# Side-chain edits in a minibinder against an XRE family regulator

The surface covered by this binder was mostly helical, with a few loop residues, and combined nonpolar side chains with charged ones. It belonged to a bacterial transcriptional regulator of the XRE family, and the binder was a helical miniprotein of 63 residues.

Target sequence: MTNERYTNVWDAIEGQPAEAGNMKLRSELMIALKQRIAQLELSQARAAQRLGVAQPRVSDLLRGKINLFGLDALANMAAAVGLRVDLSRCTHPHDA

Starting binder: MSLLEAIYYYYFLEDTEKNLKKSKETKKIKSLMKKVKKTSSPEEAIRLVEEIAKLIDEVEANQ

This is the structural model for those sequences.
């Protein structure tokens, strides 16, 4: 019987735990920011004004361009729209 | 794009897909997402994730 965890591309998470944790947190913040912008019913132009960034930066955010956003930038954006950063969101990793 | 980046991009895209109005196009997106979860090829996973992203962009532009 072949174990899927050993032949599955998702095993990459287990091989790079520090990088995976960083990317997971950035991905979760980007998801939360996208949801927050939608909740506030902001156009991309209004979101850019609220976040203090250029509108193309908002487009990149909404498209999930993780490699264009560091954790510092995402935390600043979260603060700007009243989104609280809670490290407890990181308590459910798929690897241990 | 690295495999690890593709994995977390996939989770972002999955969240976006949940919020899309259901249609024939979103069913295709879900089918491709199932293929990403089953593939053993890093290159295929990356290509599928990029294809999913393009399809989501198209659906969002039409909604």
């Amino acid at each position: 019987m072949t174990n899927e965890r050993y032949t599955n591309v998702w095993d990459a998470i287990e091989g790079q735990p520090a990088e995976a944790g960083n990317m997971k947190l950035r991905s979760e913040l980007m998801i939360a920011l996208k949801q927050r912008i939608a909740q506030l019913e902001l156009s991309q132009a209004r979101a850019a004004q609220r976040l203090g960034v250029a509108q193309p930066r908002v487009s990149d955010l909404l498209r999930g361009k993780i490699n264009l956003f560091g954790l510092d930038a995402l935390a600043n954006m979260a603060a700007a729209v009243g989104l609280r950063v809670d490290l407890s969101r990181c308590t459910h990793p798929h690897d241990a | 794009m690295s495999l690890l980046e593709a994995i977390y991009y996939y989770y972002f895209l999955e969240d976006t897909e949940k919020n899309l109005k259901k249609s024939k196009e979103t069913k295709k997106i879900k089918s491709l997402m199932k293929k990403v979860k089953k593939t053993s090829s890093p290159e295929e996973a990356i290509r599928l994730v990029e294809e999913i992203a393009k399809l989501i962009d198209e659906v969002e532009a039409n909604q």

All structures and effects on binding were computed, not measured. The binder's first helix ran from target V9 and W10, along the stretch from E19 to Q35, and past R63 and G64. Each mutant was made from the running best, initially the starting binder, and compared with it. Edits always refer to binder residues.

1. Y8H/E60P was flagged for a large loss of predicted affinity. No reliable complex emerged. In the first helix, binder Y8 had lain against target I13, A20, M23, K24 and S27, while E60 in the third helix had formed a salt bridge with target K34. Histidine offers less nonpolar surface, and proline removes the charge and strains helices, so either could have been responsible.

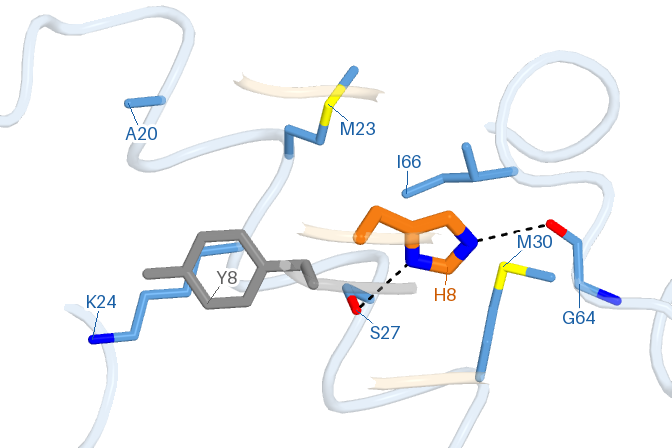
Y8H near target M23, K24 and S27, with the old side chain gray, the new one orange and target residues blue. Throughout, dashed lines are the polar contacts of just the one model drawn; some don't hold up in repeat predictions, and the text doesn't count them.

2. For L3F/E60G, predicted affinity was far lower than for the running best. Binder L3, near the start of the first helix, had rested on target V9 and A12, where a ring might be crowded. Glycine cannot pair with target K34 and favors helices poorly. The mutant had no dependable placement, and the two effects could not be separated.

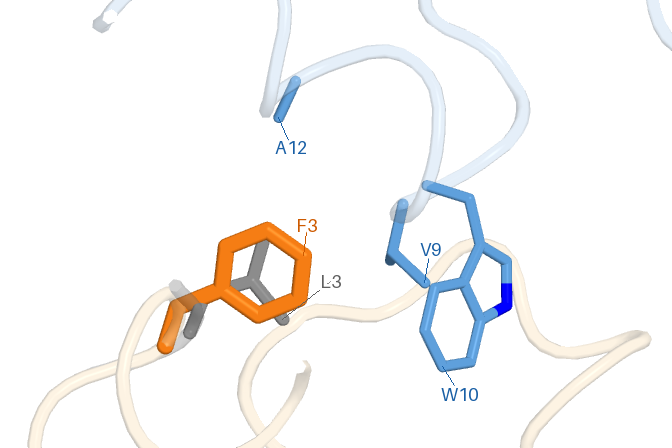
L3F beside target V9, W10 and A12.

3. Once the binder acquired E5Y/F12K, the complex was expected to be much less stable. Binder E5 had touched target M23 and N67. Further along the first helix, F12 had nestled among target M30, I31, K34, L62, R63 and G64. Putting a positive charge among those nonpolar and basic groups was plausibly costly, but the docking was uncertain and E5Y may have contributed.

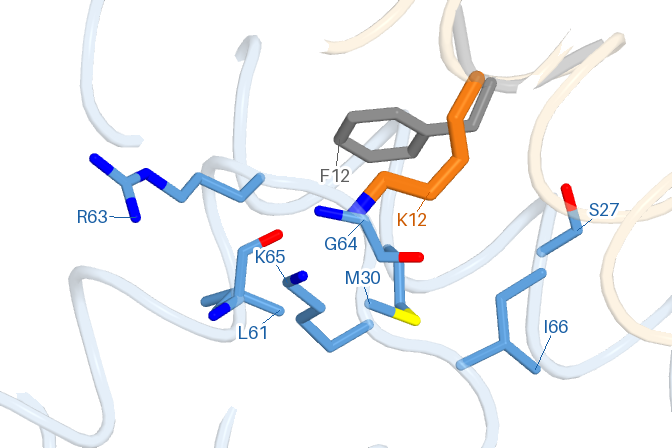
F12K, laid onto the earlier design's pose, near target M30, R63 and G64.

4. With Y8W/F12L, the binder was predicted to grip the target far worse. Its position on the target became unresolved. Both replacements were hydrophobic, but tryptophan needed more room near target M23 and S27, and leucine lacked the flat ring that had met M30 and I31. A shape mismatch at either site was a reasonable inference.

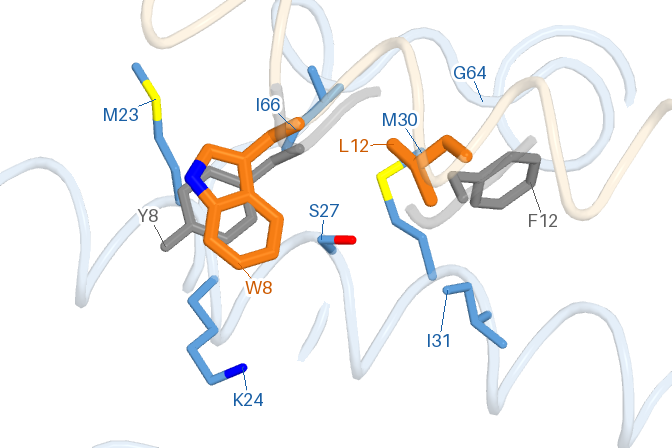
Y8W/F12L among target M23, S27, M30 and I31.

5. I7V/D15R was likely, by the prediction, to be very detrimental to binding. Both sites lay in the first helix. Binder V7 still touched target W10 and I13, and R15 still touched target I31, although the aspartate's hydrogen bond to Q35 was gone. Valine's smaller size or arginine's charge near target K34 might have mattered, but such modest contact changes did not explain so large a drop.

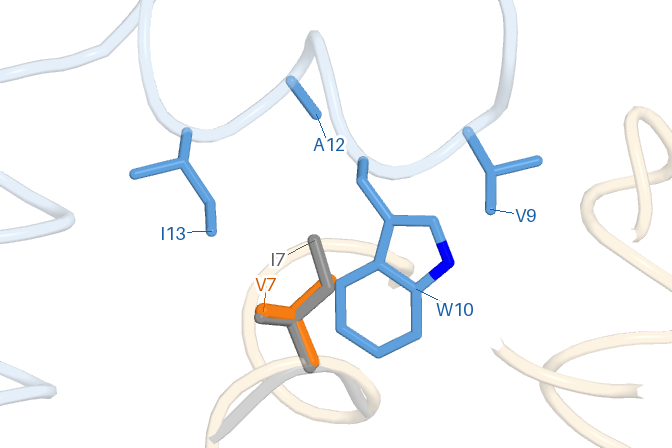
I7V beside target W10 and I13.

6. Y9D/D57E greatly weakened modelled binding. No credible bound arrangement was found. Binder Y9, in the first helix, had covered target G64 and hydrogen-bonded to the R63 backbone, while D57, in the third, had paired with the R63 charge. Glutamate kept that negative charge, so trading a ring for a small acid seemed the harsher change, though neither was tested alone.

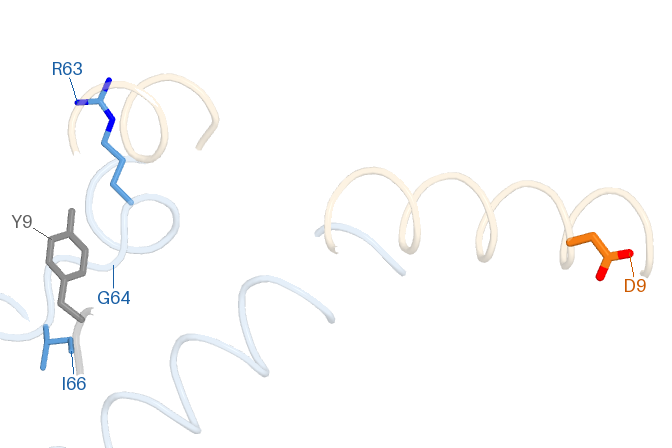
Y9D, laid onto the earlier design's pose, near target R63, G64 and I66.

7. I7W was flagged for a loss of predicted affinity. Like isoleucine, the new ring touched target W10 and I13, but its surroundings shifted. Binder L3, V36 and A45 gained interactions with target W10, while binder L3, L4 and Y8 lost touch with target A12, Q16 and A20, respectively. The extra bulk may have eased the first helix out of its seat.

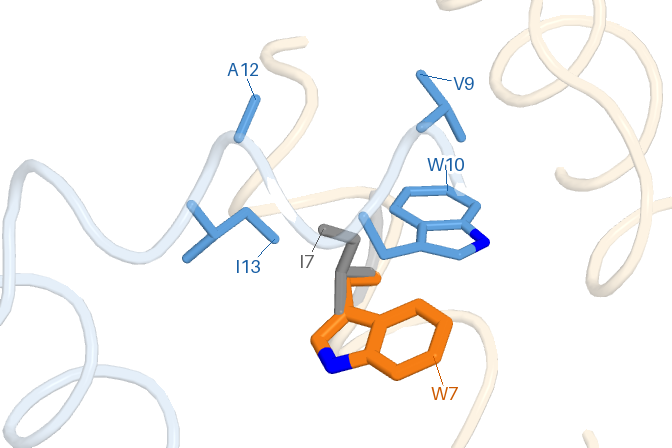
I7W against target W10 and I13.

8. For L4I, predicted affinity was higher, and this mutant became the running best. Near the start of the first helix, isoleucine kept leucine's contacts with target Q16, E19, A20 and M23, and exchanged I13 for A12. The two side chains are equal in size, so branching closer to the backbone may simply have suited this patch better.

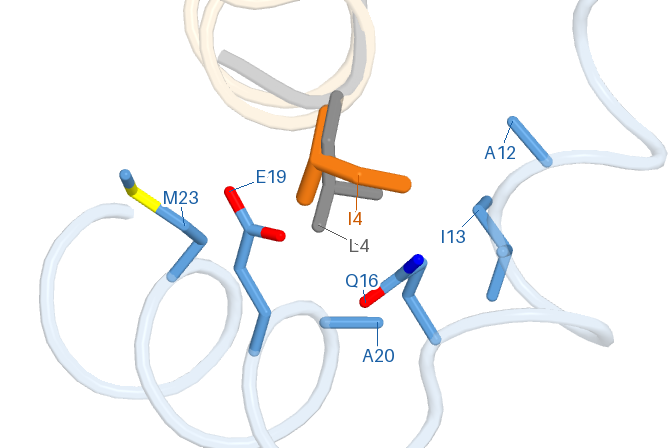
L4I among target A12, I13, Q16, E19, A20 and M23.

9. With D57Y added, the complex was expected to be about as stable as before. The salt bridge to target R63 disappeared, but tyrosine lay against that arginine and hydrogen-bonded to its backbone. One kind of interaction apparently substituted for another, or this site contributed little. The edit was not kept.

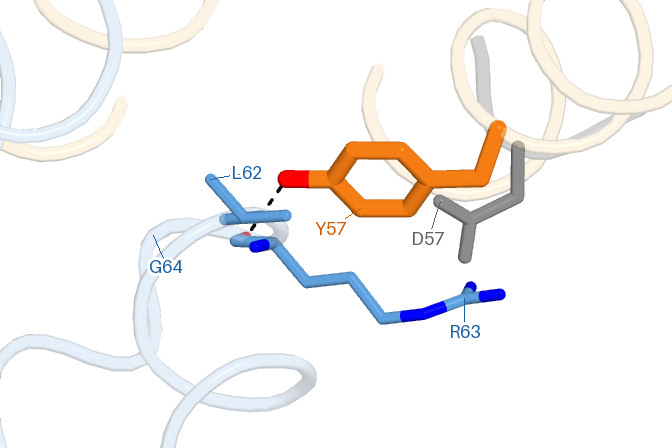
D57Y beside target L62, R63 and G64.

10. Carrying I4W, the binder was predicted to hold the target much less well. It no longer settled into a trustworthy pose. Isoleucine had fitted among target A12, Q16, E19, A20 and M23, and a rigid double ring was probably too large for that space, however hydrophobic it was.

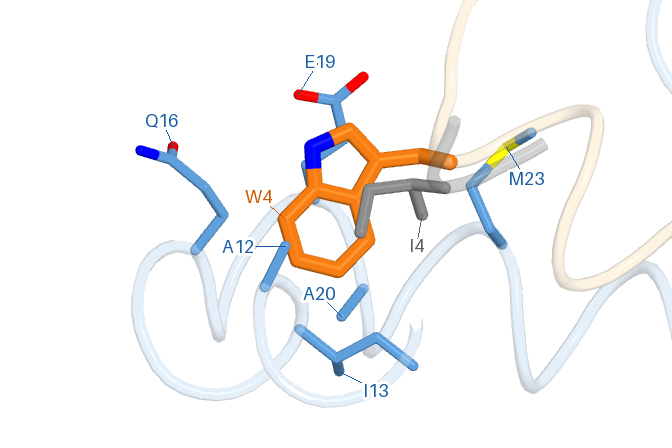
I4W near target A12, Q16, E19, A20 and M23.

11. F12M was predicted to be strongly detrimental relative to the running best. Methionine retained target M30, I31 and G64, but exchanged K34, L62 and R63 for S27 and I66. Binder Y8 and Y9 lost their hydrogen bonds to target S27 and R63, and new contacts, including a salt bridge from binder D15 to target K34, did not compensate. The rigid phenyl ring may have helped position its neighbors too.

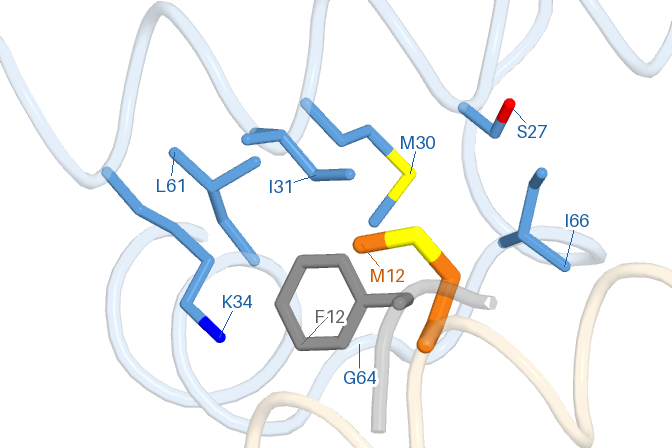
F12M among target S27, M30, I31, G64 and I66.

12. Y9F left modelled binding essentially as it was and was not adopted. Removing the hydroxyl eliminated the hydrogen bond to the backbone of target R63, while the ring stayed on G64. That bond therefore seemed dispensable. Glycine has no side chain, leaving exposed backbone that either ring could cover.

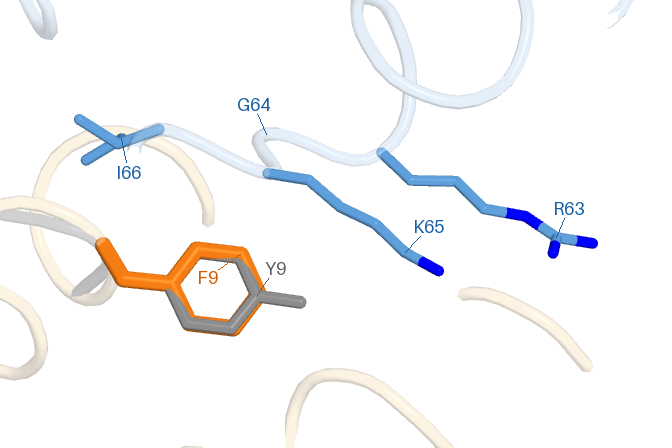
Y9F beside target R63 and G64.

13. I4R was flagged for a steep fall in predicted affinity. The complex could not be placed with confidence. Target E19 offered a possible charge partner, but isoleucine had also rested on the nonpolar A12, A20 and M23. A long, charged side chain was presumably a poor replacement for that compact packing.

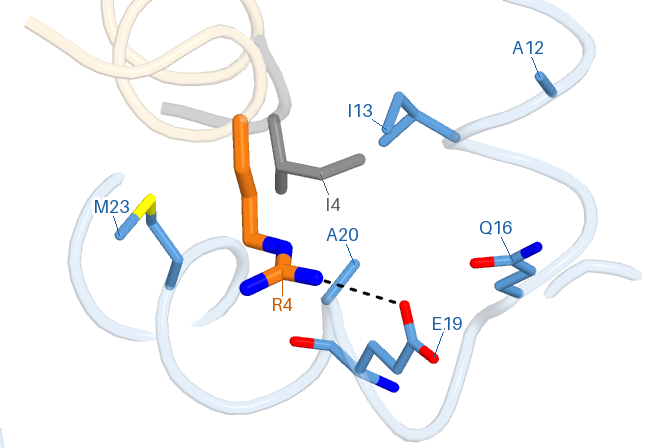
I4R near target E19, A20 and M23.

14. For D15Y, predicted affinity was similar to that of the running best, which stayed in place. Tyrosine gave up the hydrogen bond to target Q35, kept I31 and reached K34, while binder Y11 lost contact with target W10. The Q35 bond thus appeared unnecessary, so its loss alone was an unlikely explanation for mutant 5.

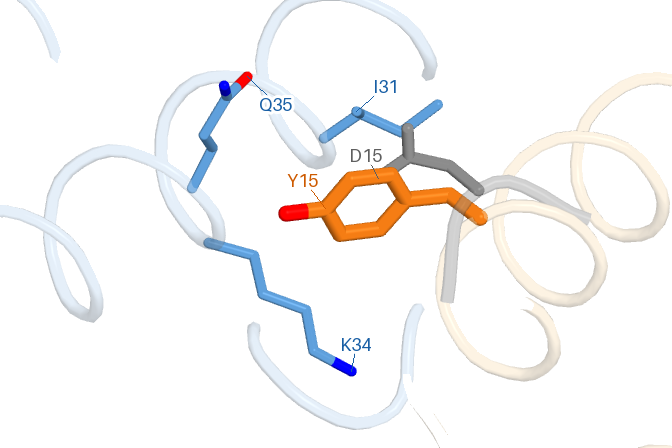
D15Y beside target I31, K34 and Q35.

15. After F12Y, the complex was expected to be far less stable. Tyrosine kept most of phenylalanine's contacts, lost target R63 and formed hydrogen bonds to the backbone of target L61 and L62. The added hydroxyl may have displaced the ring, or cost more to strip of water than those bonds repaid.

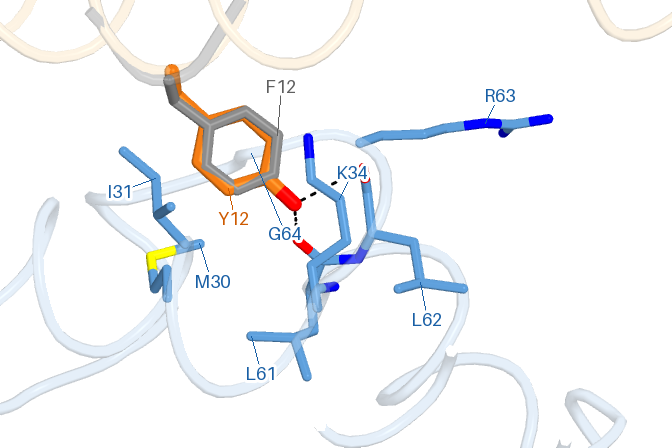
F12Y among target M30, I31, K34, L61 and L62.

16. With L3K/I4R, the predicted grip on the target was much poorer. Binder K3 left target V9 and A12 for I13. Binder R4 did form a salt bridge with target E19 and kept A20 and M23, but lost A12 and Q16. Elsewhere, binder E5 gained a hydrogen bond to target N67, and A45 replaced Y11 against target W10. Since I4R alone had already fared very badly, the share due to L3K was unknown.

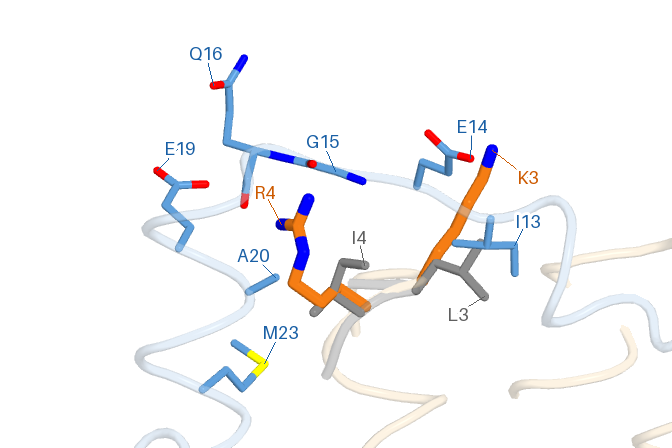
L3K/I4R near target I13, E19, A20 and M23.

17. V36F/I56V was predicted to benefit binding, and it joined L4I in the running best. In the binder's second helix, F36 met target W10 as valine had, plausibly offering the indole a broader surface. Position 56, in the third helix, had no persistent target contact before or after, but could have affected the binder's own packing. Neither edit could be credited alone. The gain came despite losing the hydrogen bond from binder Y9 to target R63.

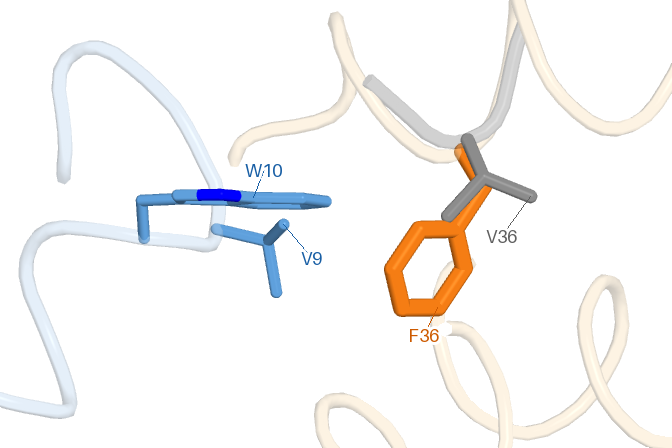
V36F beside target V9 and W10.

18. D15H made little difference to modelled binding and was not carried forward. Histidine stayed against target I31 without the hydrogen bond to Q35. Together with D15Y, this suggested a site that accepted quite different side chains without rewarding them.

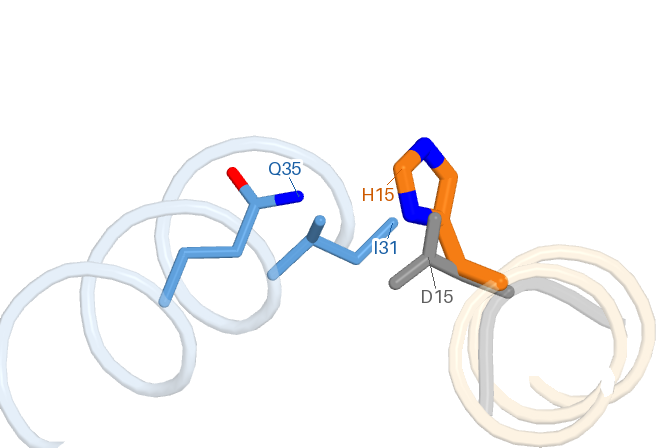
D15H beside target I31 and Q35.

19. F12Q was flagged for a large drop in predicted affinity. Glutamine hydrogen-bonded to target S27 and kept M30 and G64, but let go of I31, K34, L62 and R63. Binder D15, T16 and D57 found new polar partners, while Y8 lost target A20 and its hydrogen bond to S27. As with methionine, a flexible chain seemed unable to replace the ring.

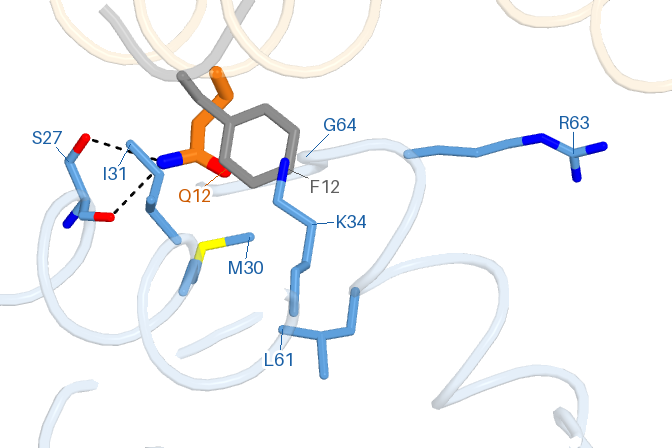
F12Q among target S27, M30, I31 and G64.

The best design overall was mutant 17, carrying L4I/V36F/I56V. It had a confidently modelled interface and was predicted to bind far better than the starting binder.

Final binder: MSLIEAIYYYYFLEDTEKNLKKSKETKKIKSLMKKFKKTSSPEEAIRLVEEIAKLVDEVEANQ

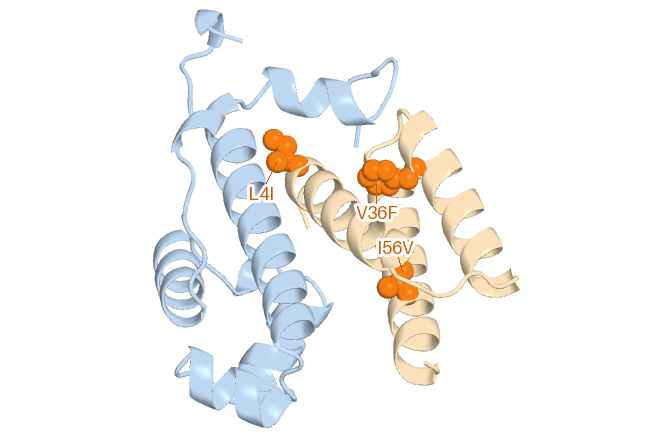
The final complex, with the target pale blue, the binder pale orange and side chains that differ from the start as orange spheres.

For this target, the predictions favored closely fitted nonpolar side chains along the binder's first helix. Position 12 needed phenylalanine against target M30, I31 and L62, as even methionine and tyrosine were costly. Position 4 preferred a compact aliphatic residue against target A20 and M23, with isoleucine ahead of leucine. At position 7, isoleucine suited target W10 and I13 better than tryptophan, while phenylalanine at position 36 accompanied a gain in combination with I56V. Binder L3, Y8 and E60 seemed worth retaining, though they were only changed in pairs.

The predictions were more tolerant at position 9 (tyrosine or phenylalanine), position 15 (aspartate, tyrosine or histidine) and position 57 (aspartate or tyrosine). They argued against tryptophan at positions 4 and 7, arginine at position 4, and giving up a snug nonpolar fit for an extra hydrogen bond or salt bridge.